# Interface chemistry of a minibinder for a Xanthomonas YezG family protein

The target was a YezG family immunity protein from Xanthomonas: MKSDNEIYNEIASILVDAAPADAEKLKINAEMKHGDDHCKSVYYYENKDGHEDWFIPNGKDINEKIMDLLIDLRRYFRLNNLFKDGSPWVAISMVIDINKSKVYSDFFYE

The starting design was a minibinder of 71 residues: MLEKIKNAKDEKELKKAGEEYAKEEGYSISEIYLLRPEGKEDEPPTHLALILRDPKTGKPVVEVIPLKNLQ

Predicted starting complex, target first:
């Protein structure tokens, strides 16, 4: 089983490869509710001038890969008792700082 | 609404169900993708991907739905 850091880094690698070339920061907001039966995502980038805009990642099968990684991440949380009050998170926000090679994540519960 | 997508029996029904889902959620649909694992292009798709857009702003939203009845 992949660790959480391996999952974060793999998501980041996929998004960096699929993002606009001038992006310096990336953001994904992904909502899966309580099940693994859908994933609704919005992607943003920020360039060096601070301009933020939406984007759709290049490559049609990356969305499947991202969803599978988020399912794995939620399983990692479950197996390691990392959920707040035992209830799974329903959404994640990830920010990728490309220049600093840092990933930040926030989890949202109902 | 997701039930029609999950219960679709062929690709025509799946595309129609995806369009209905987008309408119910208040989006226009930009693209529909039937996703298959690399190297398994001859097998049924495993996921539906919908590229949705807010008709007022153009904001894209990507929806991915695993498919069980086509496998």
């Amino acid at each position: 089983m992949k660790s959480d850091n391996e999952i974060y880094n793999e998501i980041a690698s996929i998004l960096v490869d699929a993002a606009p070339a001038d992006a310096e920061k990336l953001k994904i907001n992904a909502e899966m509710k309580h099940g693994d039966d859908h994933c609704k995502s919005v992607y943003y980038y920020e360039n060096k001038d601070g301009h933020e805009d939406w984007f759709i990642p290049n490559g049609k099968d990356i969305n499947e890969k991202i969803m599978d990684l988020l399912i794995d991440l939620r399983r990692y949380f479950r197996l390691n008792n990392l959920f707040k009050d035992g209830s799974p998170w329903v959404a994640i926000s990830m920010v990728i700082d490309i220049n600093k090679s840092k990933v930040y994540s926030d989890f949202f519960y109902e | 609404m997701l039930e029609k997508i999950k219960n679709a029996k062929d690709e025509k029904e799946l595309k129609k169900a995806g369009e209905e889902y987008a309408k119910e959620e208040g989006y226009s649909i930009s693209e529909i993708y039937l996703l298959r694992p690399e190297g398994k292009e001859d097998e049924p798709p495993t996921h539906l991907a919908l590229i949705l857009r807010d008709p007022k702003t153009g904001k894209p939203v990507v929806e991915v739905i695993p498919l069980k009845n086509l496998q």

The target site centred on a strand running from H38 to Y43. Around it lay the acidic loop residues D36 and D37, a hydrophobic patch at W54 and I56, a loop carrying K60 and D61, and a helix presenting N63, E64 and M67. The binder's third strand paired with the target strand, with binder V62 and V64 making backbone hydrogen bonds to target S41 and C39, respectively.

All structures and outcomes described here were model predictions, not experimental measurements. Each mutant was made from the best design so far, the incumbent, and compared with it. Edits always refer to binder residues.

## The paired strand and its flanking helices

K59A shortened a third-strand lysine that lay against target V42 and W54 and hydrogen-bonded to target Y44. The edit was predicted to be neutral and was not kept. Alanine retained only the W54 contact, suggesting that the lysine's other interactions contributed little here.

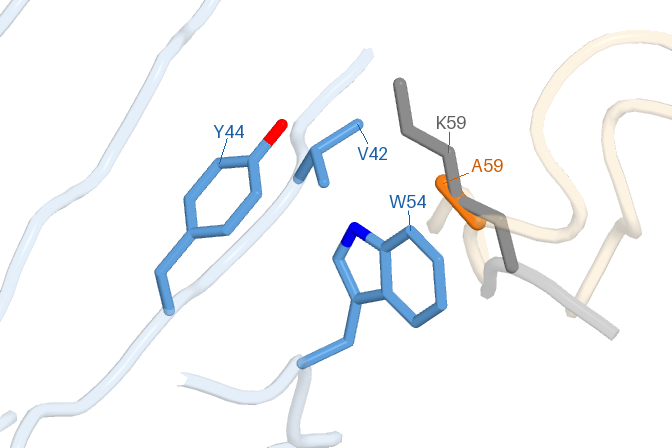
K59A beside target V42, Y44 and W54, with the old side chain in gray, the new one in orange and target residues in blue. Each close-up shows one of several predicted models, with close polar atoms joined by dashes; a bond that most other predictions lack is treated as absent in the text.

G18I replaced a second-helix glycine that had no persistent contact with the target. The prediction was again neutral, and the starting design remained the incumbent. Isoleucine did not engage the target either. Elsewhere, binder H47 gained a hydrogen bond to target E64 and binder I65 settled against target H38, evidently without much effect.

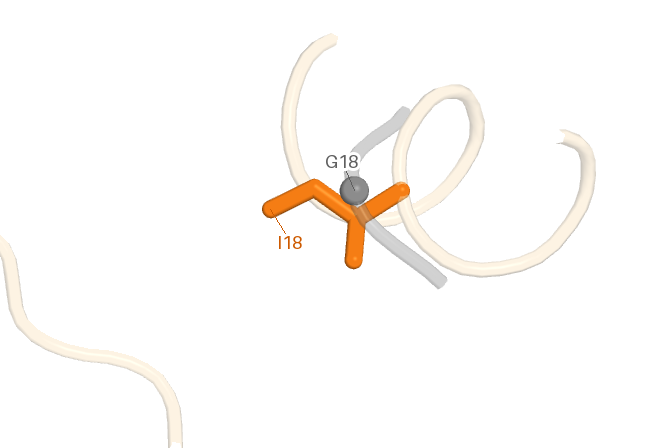
G18I, with no target residue close enough to be drawn.

K59E reversed the charge of the lysine beside target V42, Y44 and W54. This mutant was predicted to be neutral and was set aside. Glutamate kept the V42 contact and the hydrogen bond to Y44 but lost W54, so the position seemed to have little preference for charge.

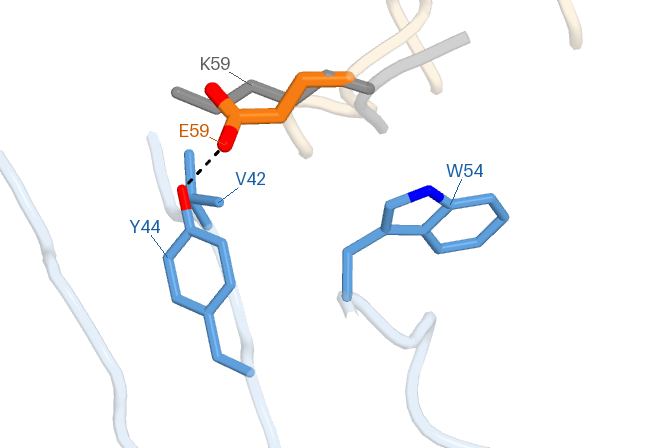
K59E with target V42, Y44 and W54.

L2F+K6E+T57N+E63K spanned the first helix, a loop and the third strand. Binder L2 had rested on target H38, K6 had formed a salt bridge with target D37, T57 had grazed target W54, and E63 had lain against target K40. The combination was predicted to be strongly deleterious, and no reliable bound arrangement emerged. Both charge reversals would have put like charges together, a plausible cause that could not be separated from the other edits.

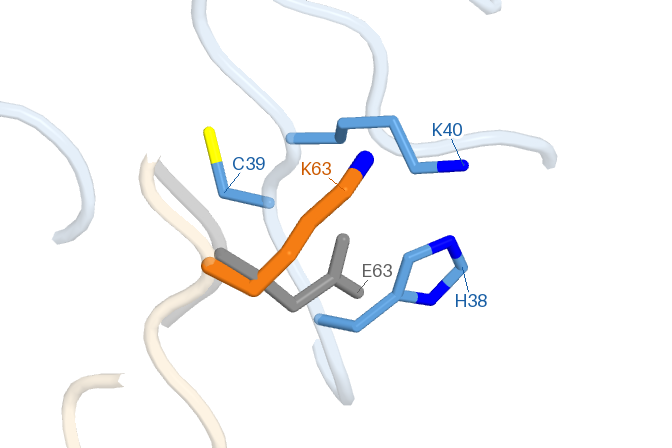
E63K laid onto the incumbent's pose, with target H38, C39 and K40.

P66K replaced a third-strand proline that touched target D37 and M67. It was predicted to be strongly beneficial, and the mutant became the incumbent. Lysine stayed against D37 and formed a backbone-to-backbone hydrogen bond with it. Proline has no amide hydrogen to donate, so its removal probably allowed the strand pairing to extend, while a positive charge may also have suited the acidic loop. The binder H47 bond to target E64 and the I65 contact with target H38 appeared too, although these had not sufficed in G18I.

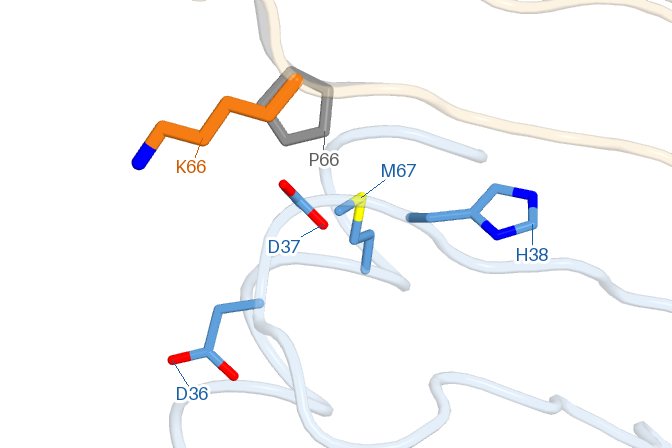
P66K with target D36, D37, H38 and M67.

I65M altered the adjacent residue, which now rested on target H38. The edit was predicted to be deleterious. Methionine still reached H38, but binder H47 lost its hydrogen bond to target E64. A β-branched isoleucine favours strand geometry and may have held this segment more steadily than a flexible methionine.

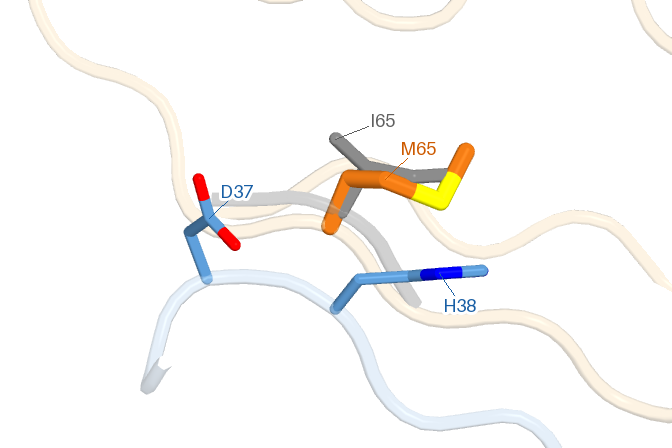
I65M with target D37 and H38.

In K6I+Y21S+E63Q+I65L, the first edit replaced the salt-bridge partner of target D37. The others surrounded target H38, which binder Y21 brushed from the second helix, I65 leaned on, and E63 hydrogen-bonded to while also touching target K40. The predicted effect was strongly deleterious. Binder I6 and S21 made no lasting target contact and Q63 only skimmed target C39 and K40, although L65 stayed on H38. Binder E25 gained a salt bridge to target K40, and H47 switched its hydrogen bond from target E64 to D68. These rearrangements apparently could not offset the lost polar contacts.

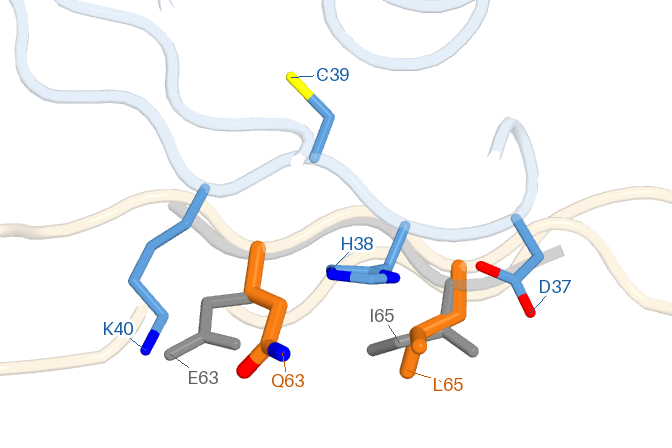
E63Q and I65L with target D37, H38, C39 and K40.

## The sheet facing target I56 and the N63 helix

R53F put an aromatic ring in place of a second-strand arginine that only marginally reached target I56. It was predicted to be deleterious. Phenylalanine found no stable partner, while binder Y33 left target K60 and H47 lost its hydrogen bond to target E64. The local contacts did not explain the result, which may have been indirect.

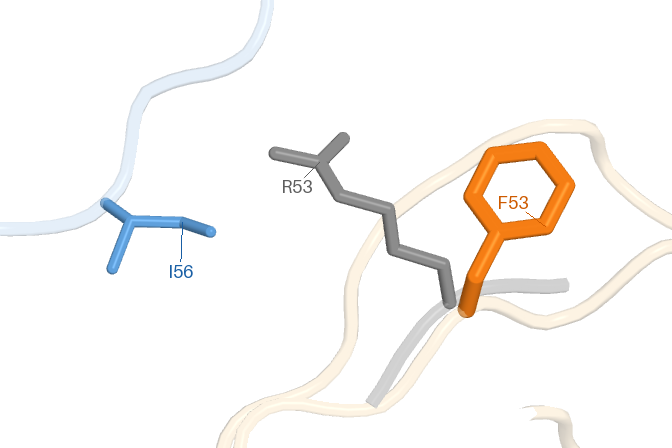
R53F with target I56.

S30K+A49L+V62N changed one residue in each strand. Binder S30 and A49 had no sustained target contact, whereas V62 paired with target S41 and lay against target Y43 and N63. Predicted to be beneficial, all three edits were carried forward. Binder K30 now reached target I56, and L49 met target K60 and N63. Binder N62 preserved the valine's contacts and added a side-chain hydrogen bond to the target S41 backbone, while V64 gained contact with target E64. Longer side chains and the added polar bond may both have helped, but their contributions were not isolated.

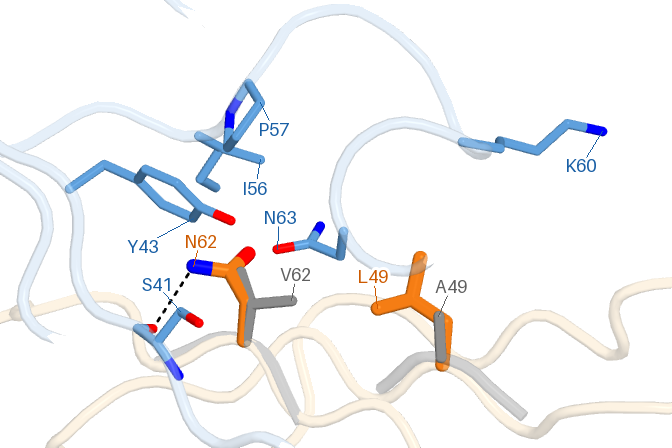
V62N and A49L with target S41, Y43, I56, P57, K60 and N63.

L35K+K59A+V61I replaced a first-strand leucine at the fringe of target K60 and E64, the lysine on target V42 and W54, and a third-strand valine on target K40. This mutant was predicted to be deleterious. Binder K35 formed salt bridges with target D61 and E64, E38 formed one with target K60, and I61 stayed on target K40. However, A59 kept only target W54, and binder Y33 and L49 lost their target contacts. The lost packing may have outweighed the new charge pairs, although K59A alone had been neutral earlier.

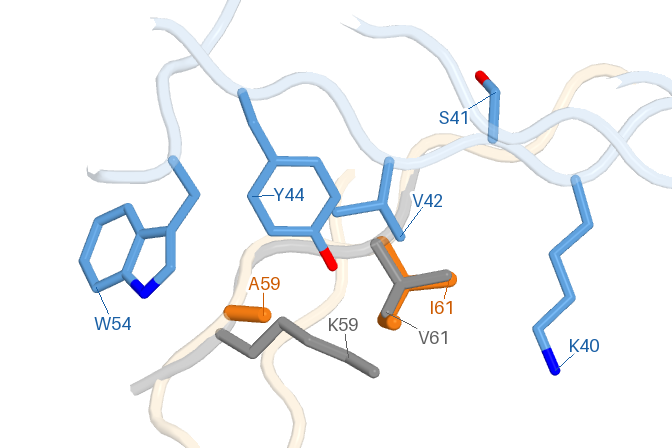
K59A and V61I with target K40, S41, V42, Y44 and W54.

K6R+Y33V+L49F+E63Q affected both sides of the site. Binder K6 had paired with target D37 and E63 had engaged target H38 and K40; Y33 and L49 had both met target K60, with L49 also on target N63. The prediction was strongly deleterious, and the binder could not be placed with confidence. No contacts were therefore available to explain it, though crowding by phenylalanine and loss of the glutamate's charge were possibilities.

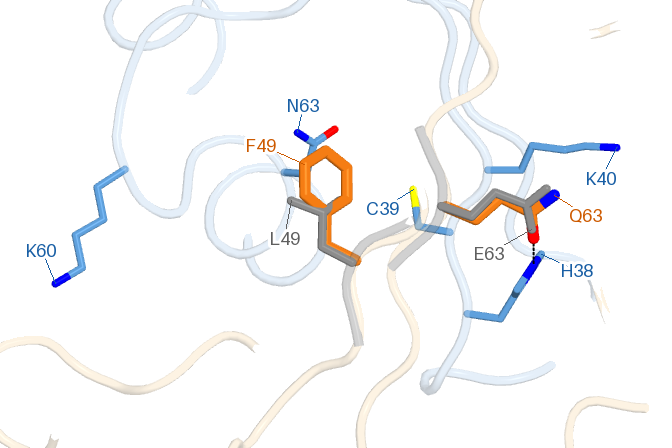
E63Q and L49F with target H38, C39, K40, K60 and N63.

K30I+N62W+V64N changed the lysine on target I56 and the centre of the paired strand. There, binder N62 bonded to target S41 beside Y43 and N63, and binder V64 lay against target N63, E64 and M67. The edits were predicted to be strongly deleterious. Backbone pairing survived and tryptophan spread onto target I56 and P57, but the side-chain bond to S41 disappeared. Binder I51 lost target I56, I30 scarcely reached it, and N64 retained only M67 on the target helix. Tryptophan may have displaced its neighbours, and asparagine probably suited the partly nonpolar helix surface less well than valine.

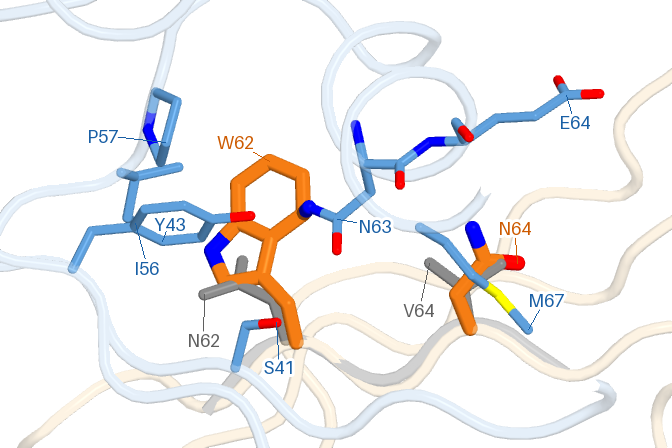
N62W and V64N with target S41, Y43, I56, P57, N63, E64 and M67.

L49V+K59E+N62V shortened the leucine on target K60 and N63, reversed the charge beside target V42 and W54, and replaced the asparagine bonded to target S41. A deleterious effect was predicted. Binder V49 fell short of the target and V62 lacked the side-chain hydrogen bond, while E59 bonded to target Y44. Among other shifts, binder H47 lost its bond to target E64. Since K59E alone had been neutral, positions 49 and 62 were the likelier sources of the decline.

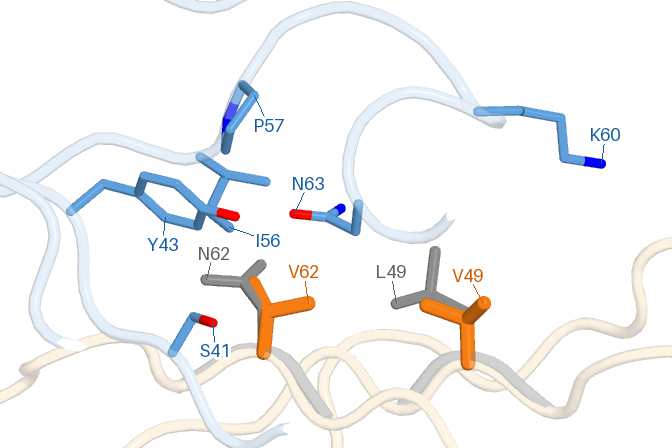
N62V and L49V with target S41, Y43, I56, P57, K60 and N63.

## The charged rim and neighbouring hydrophobic contacts

K15Y+G18I+L35K+V61I altered two second-helix residues without regular target contacts, the leucine bordering target K60 and E64, and the valine on target K40. The mutant was predicted to be beneficial and became the incumbent. Binder K35 bridged target D61 and E64, I61 remained on target K40, and Y15 and I18 stayed off the interface. Binder E25 gained a salt bridge to target K40 and T57 met target W54, although Y33 and L49 lost their contacts and E38 approached the like-charged target D61.

Lysine was a natural match for this acidic patch, yet L35K+V61I had been deleterious alongside K59A. The difference may have lain in retaining K59, or in the helix edits adjusting the binder's own packing.

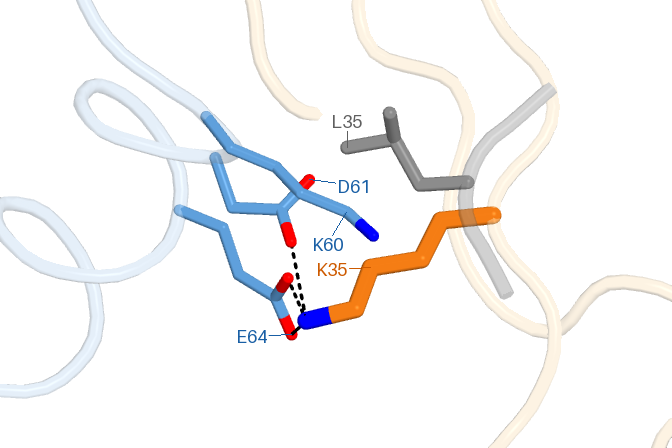
L35K with target K60, D61 and E64.

K6E+E63D+K66Q changed the lysine paired with target D37, the glutamate on target H38 and K40, and the lysine that now bonded to the target D36 and D37 backbones and touched target M67. It was predicted to be deleterious. Binder D63 kept both partners, and Q66 kept the backbone pairing but lost target D36 and M67. Binder E6 placed a negative charge beside target D37. Removing both lysines from around an acidic loop was the probable cost.

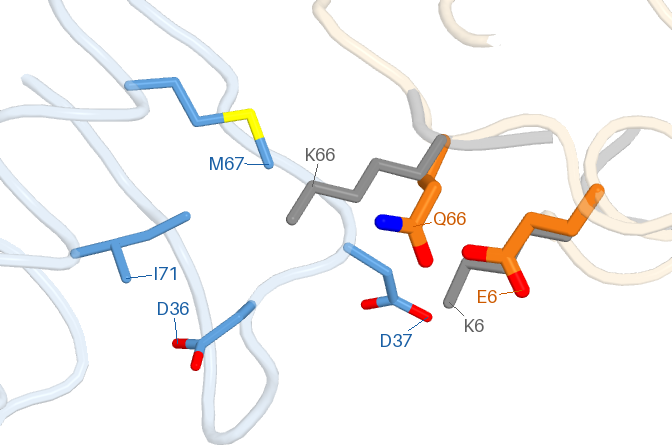
K66Q and K6E with target D36, D37, M67 and I71.

E25K reversed the charge of the second-helix glutamate that paired with target K40. The edit was predicted to be neutral and was not adopted. Lysine made no consistent target contact, so the salt bridge appeared dispensable, as exposed charge pairs often are.

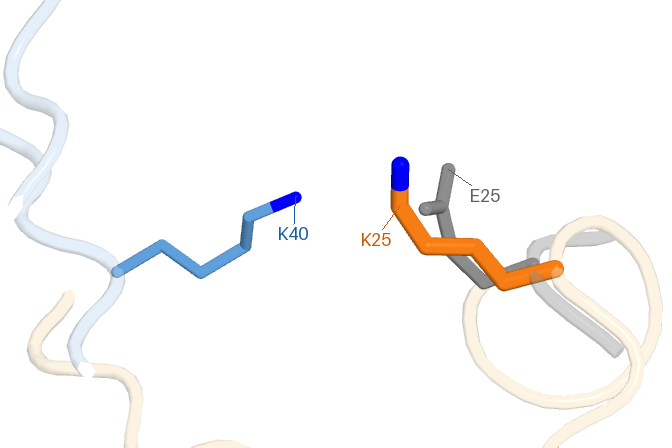
E25K with target K40.

H47K+K59F+E63Q replaced the second-strand histidine on target E64, the lysine on target V42 and W54, and the glutamate on target H38 and K40. Together they were predicted to be deleterious. Binder K47 gained a salt bridge to target E64, F59 added contact with target Y44, and Q63 kept the glutamate's partners. Elsewhere, binder K35 no longer packed against target D61, T57 left target W54, and N62 lost a hydrogen bond to target N63. These losses, or the missing negative charge beside target K40, may have outweighed the local gains.

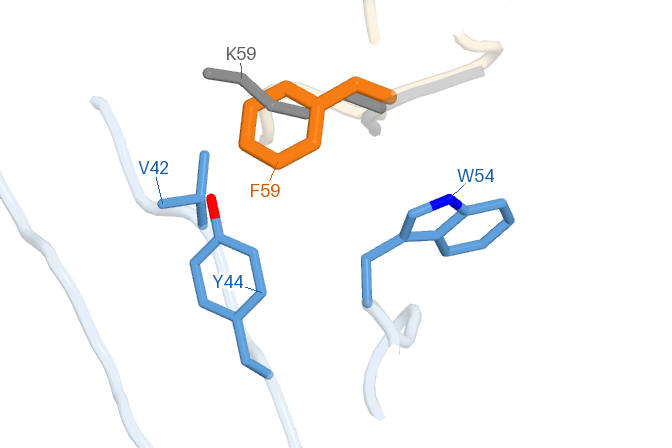
K59F with target V42, Y44 and W54.

K6E+H47Q+I61M+I65L changed residues that contacted target D37, E64, K40 and H38, respectively. The outcome was predicted to be strongly deleterious. Binder Q47 hydrogen-bonded to target E64, and M61 and L65 kept their partners, but E6 faced target D37 with a like charge. The binder N62 bond to target N63 was also lost. Repulsion, together with the removal of two β-branched residues from the paired strand, offered a likely explanation.

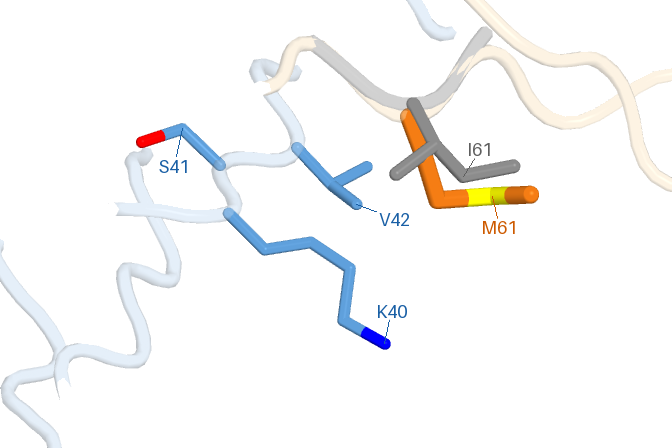
I61M with target K40, S41 and V42.

I51L exchanged the second-strand isoleucine on target I56 for its isomer. It was predicted to be neutral, leaving the incumbent in place. Leucine maintained the contact, although binder K30 lost its own with target I56. Either aliphatic shape seemed adequate here.

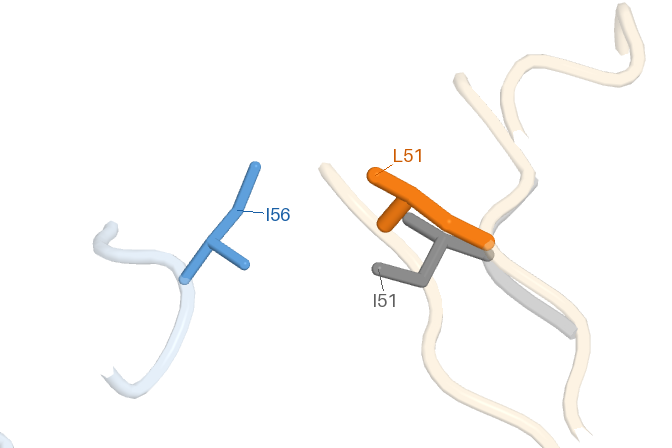
I51L with target I56.

## The interface as a whole

The best design carried K15Y+G18I+S30K+L35K+A49L+V61I+V62N+P66K. Relative to the start, these edits were together predicted to be strongly beneficial, and the interface was modelled with confidence.

Its sequence was: MLEKIKNAKDEKELYKAIEEYAKEEGYSIKEIYLKRPEGKEDEPPTHLLLILRDPKTGKPINEVIKLKNLQ

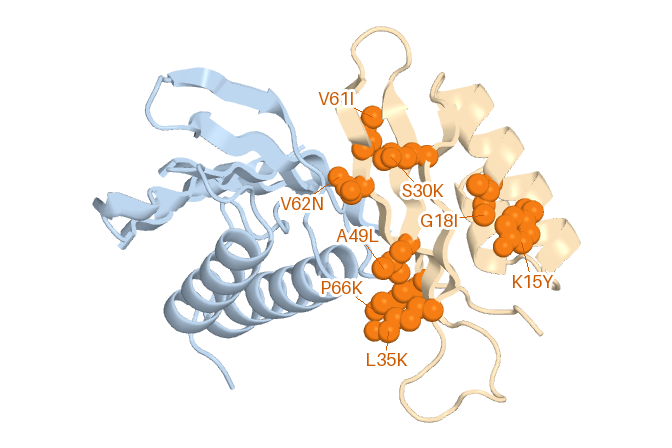
The whole final complex, with the target in pale blue, the binder in pale orange and side chains that differ from the start as orange spheres.

Above all, the predictions favoured a binder strand paired through positions 62, 64 and 66 with the backbone of target S41, C39 and D37. Lysine in place of proline at 66 was the only edit predicted to be beneficial on its own. The preferred strand also placed isoleucine at 65 against target H38 and, on the evidence of combined edits, a compact hydrogen-bonding asparagine at 62 and a valine at 64 facing the target helix.

Around that strand, the predictions favoured complementary charges: lysine at 6 for target D37, glutamate at 63 for target H38 and K40, and, depending on its accompanying edits, lysine at 35 for target D61 and E64. Every mutant altering position 6 or 63 fared worse, though neither was edited alone. Binder positions 25 and 59 tolerated charge reversal, and 51 accepted either isoleucine or leucine against target I56.

The predictions argued against proline at 66 and methionine at 65, as well as phenylalanine at 53. Less directly, they disfavoured an acidic residue beside target D37, leucine at 65, and a bulky residue at 62 combined with a polar one at 64. Added contacts alone were a poor guide, since several mutants gained salt bridges while losing existing interactions and were predicted to be deleterious.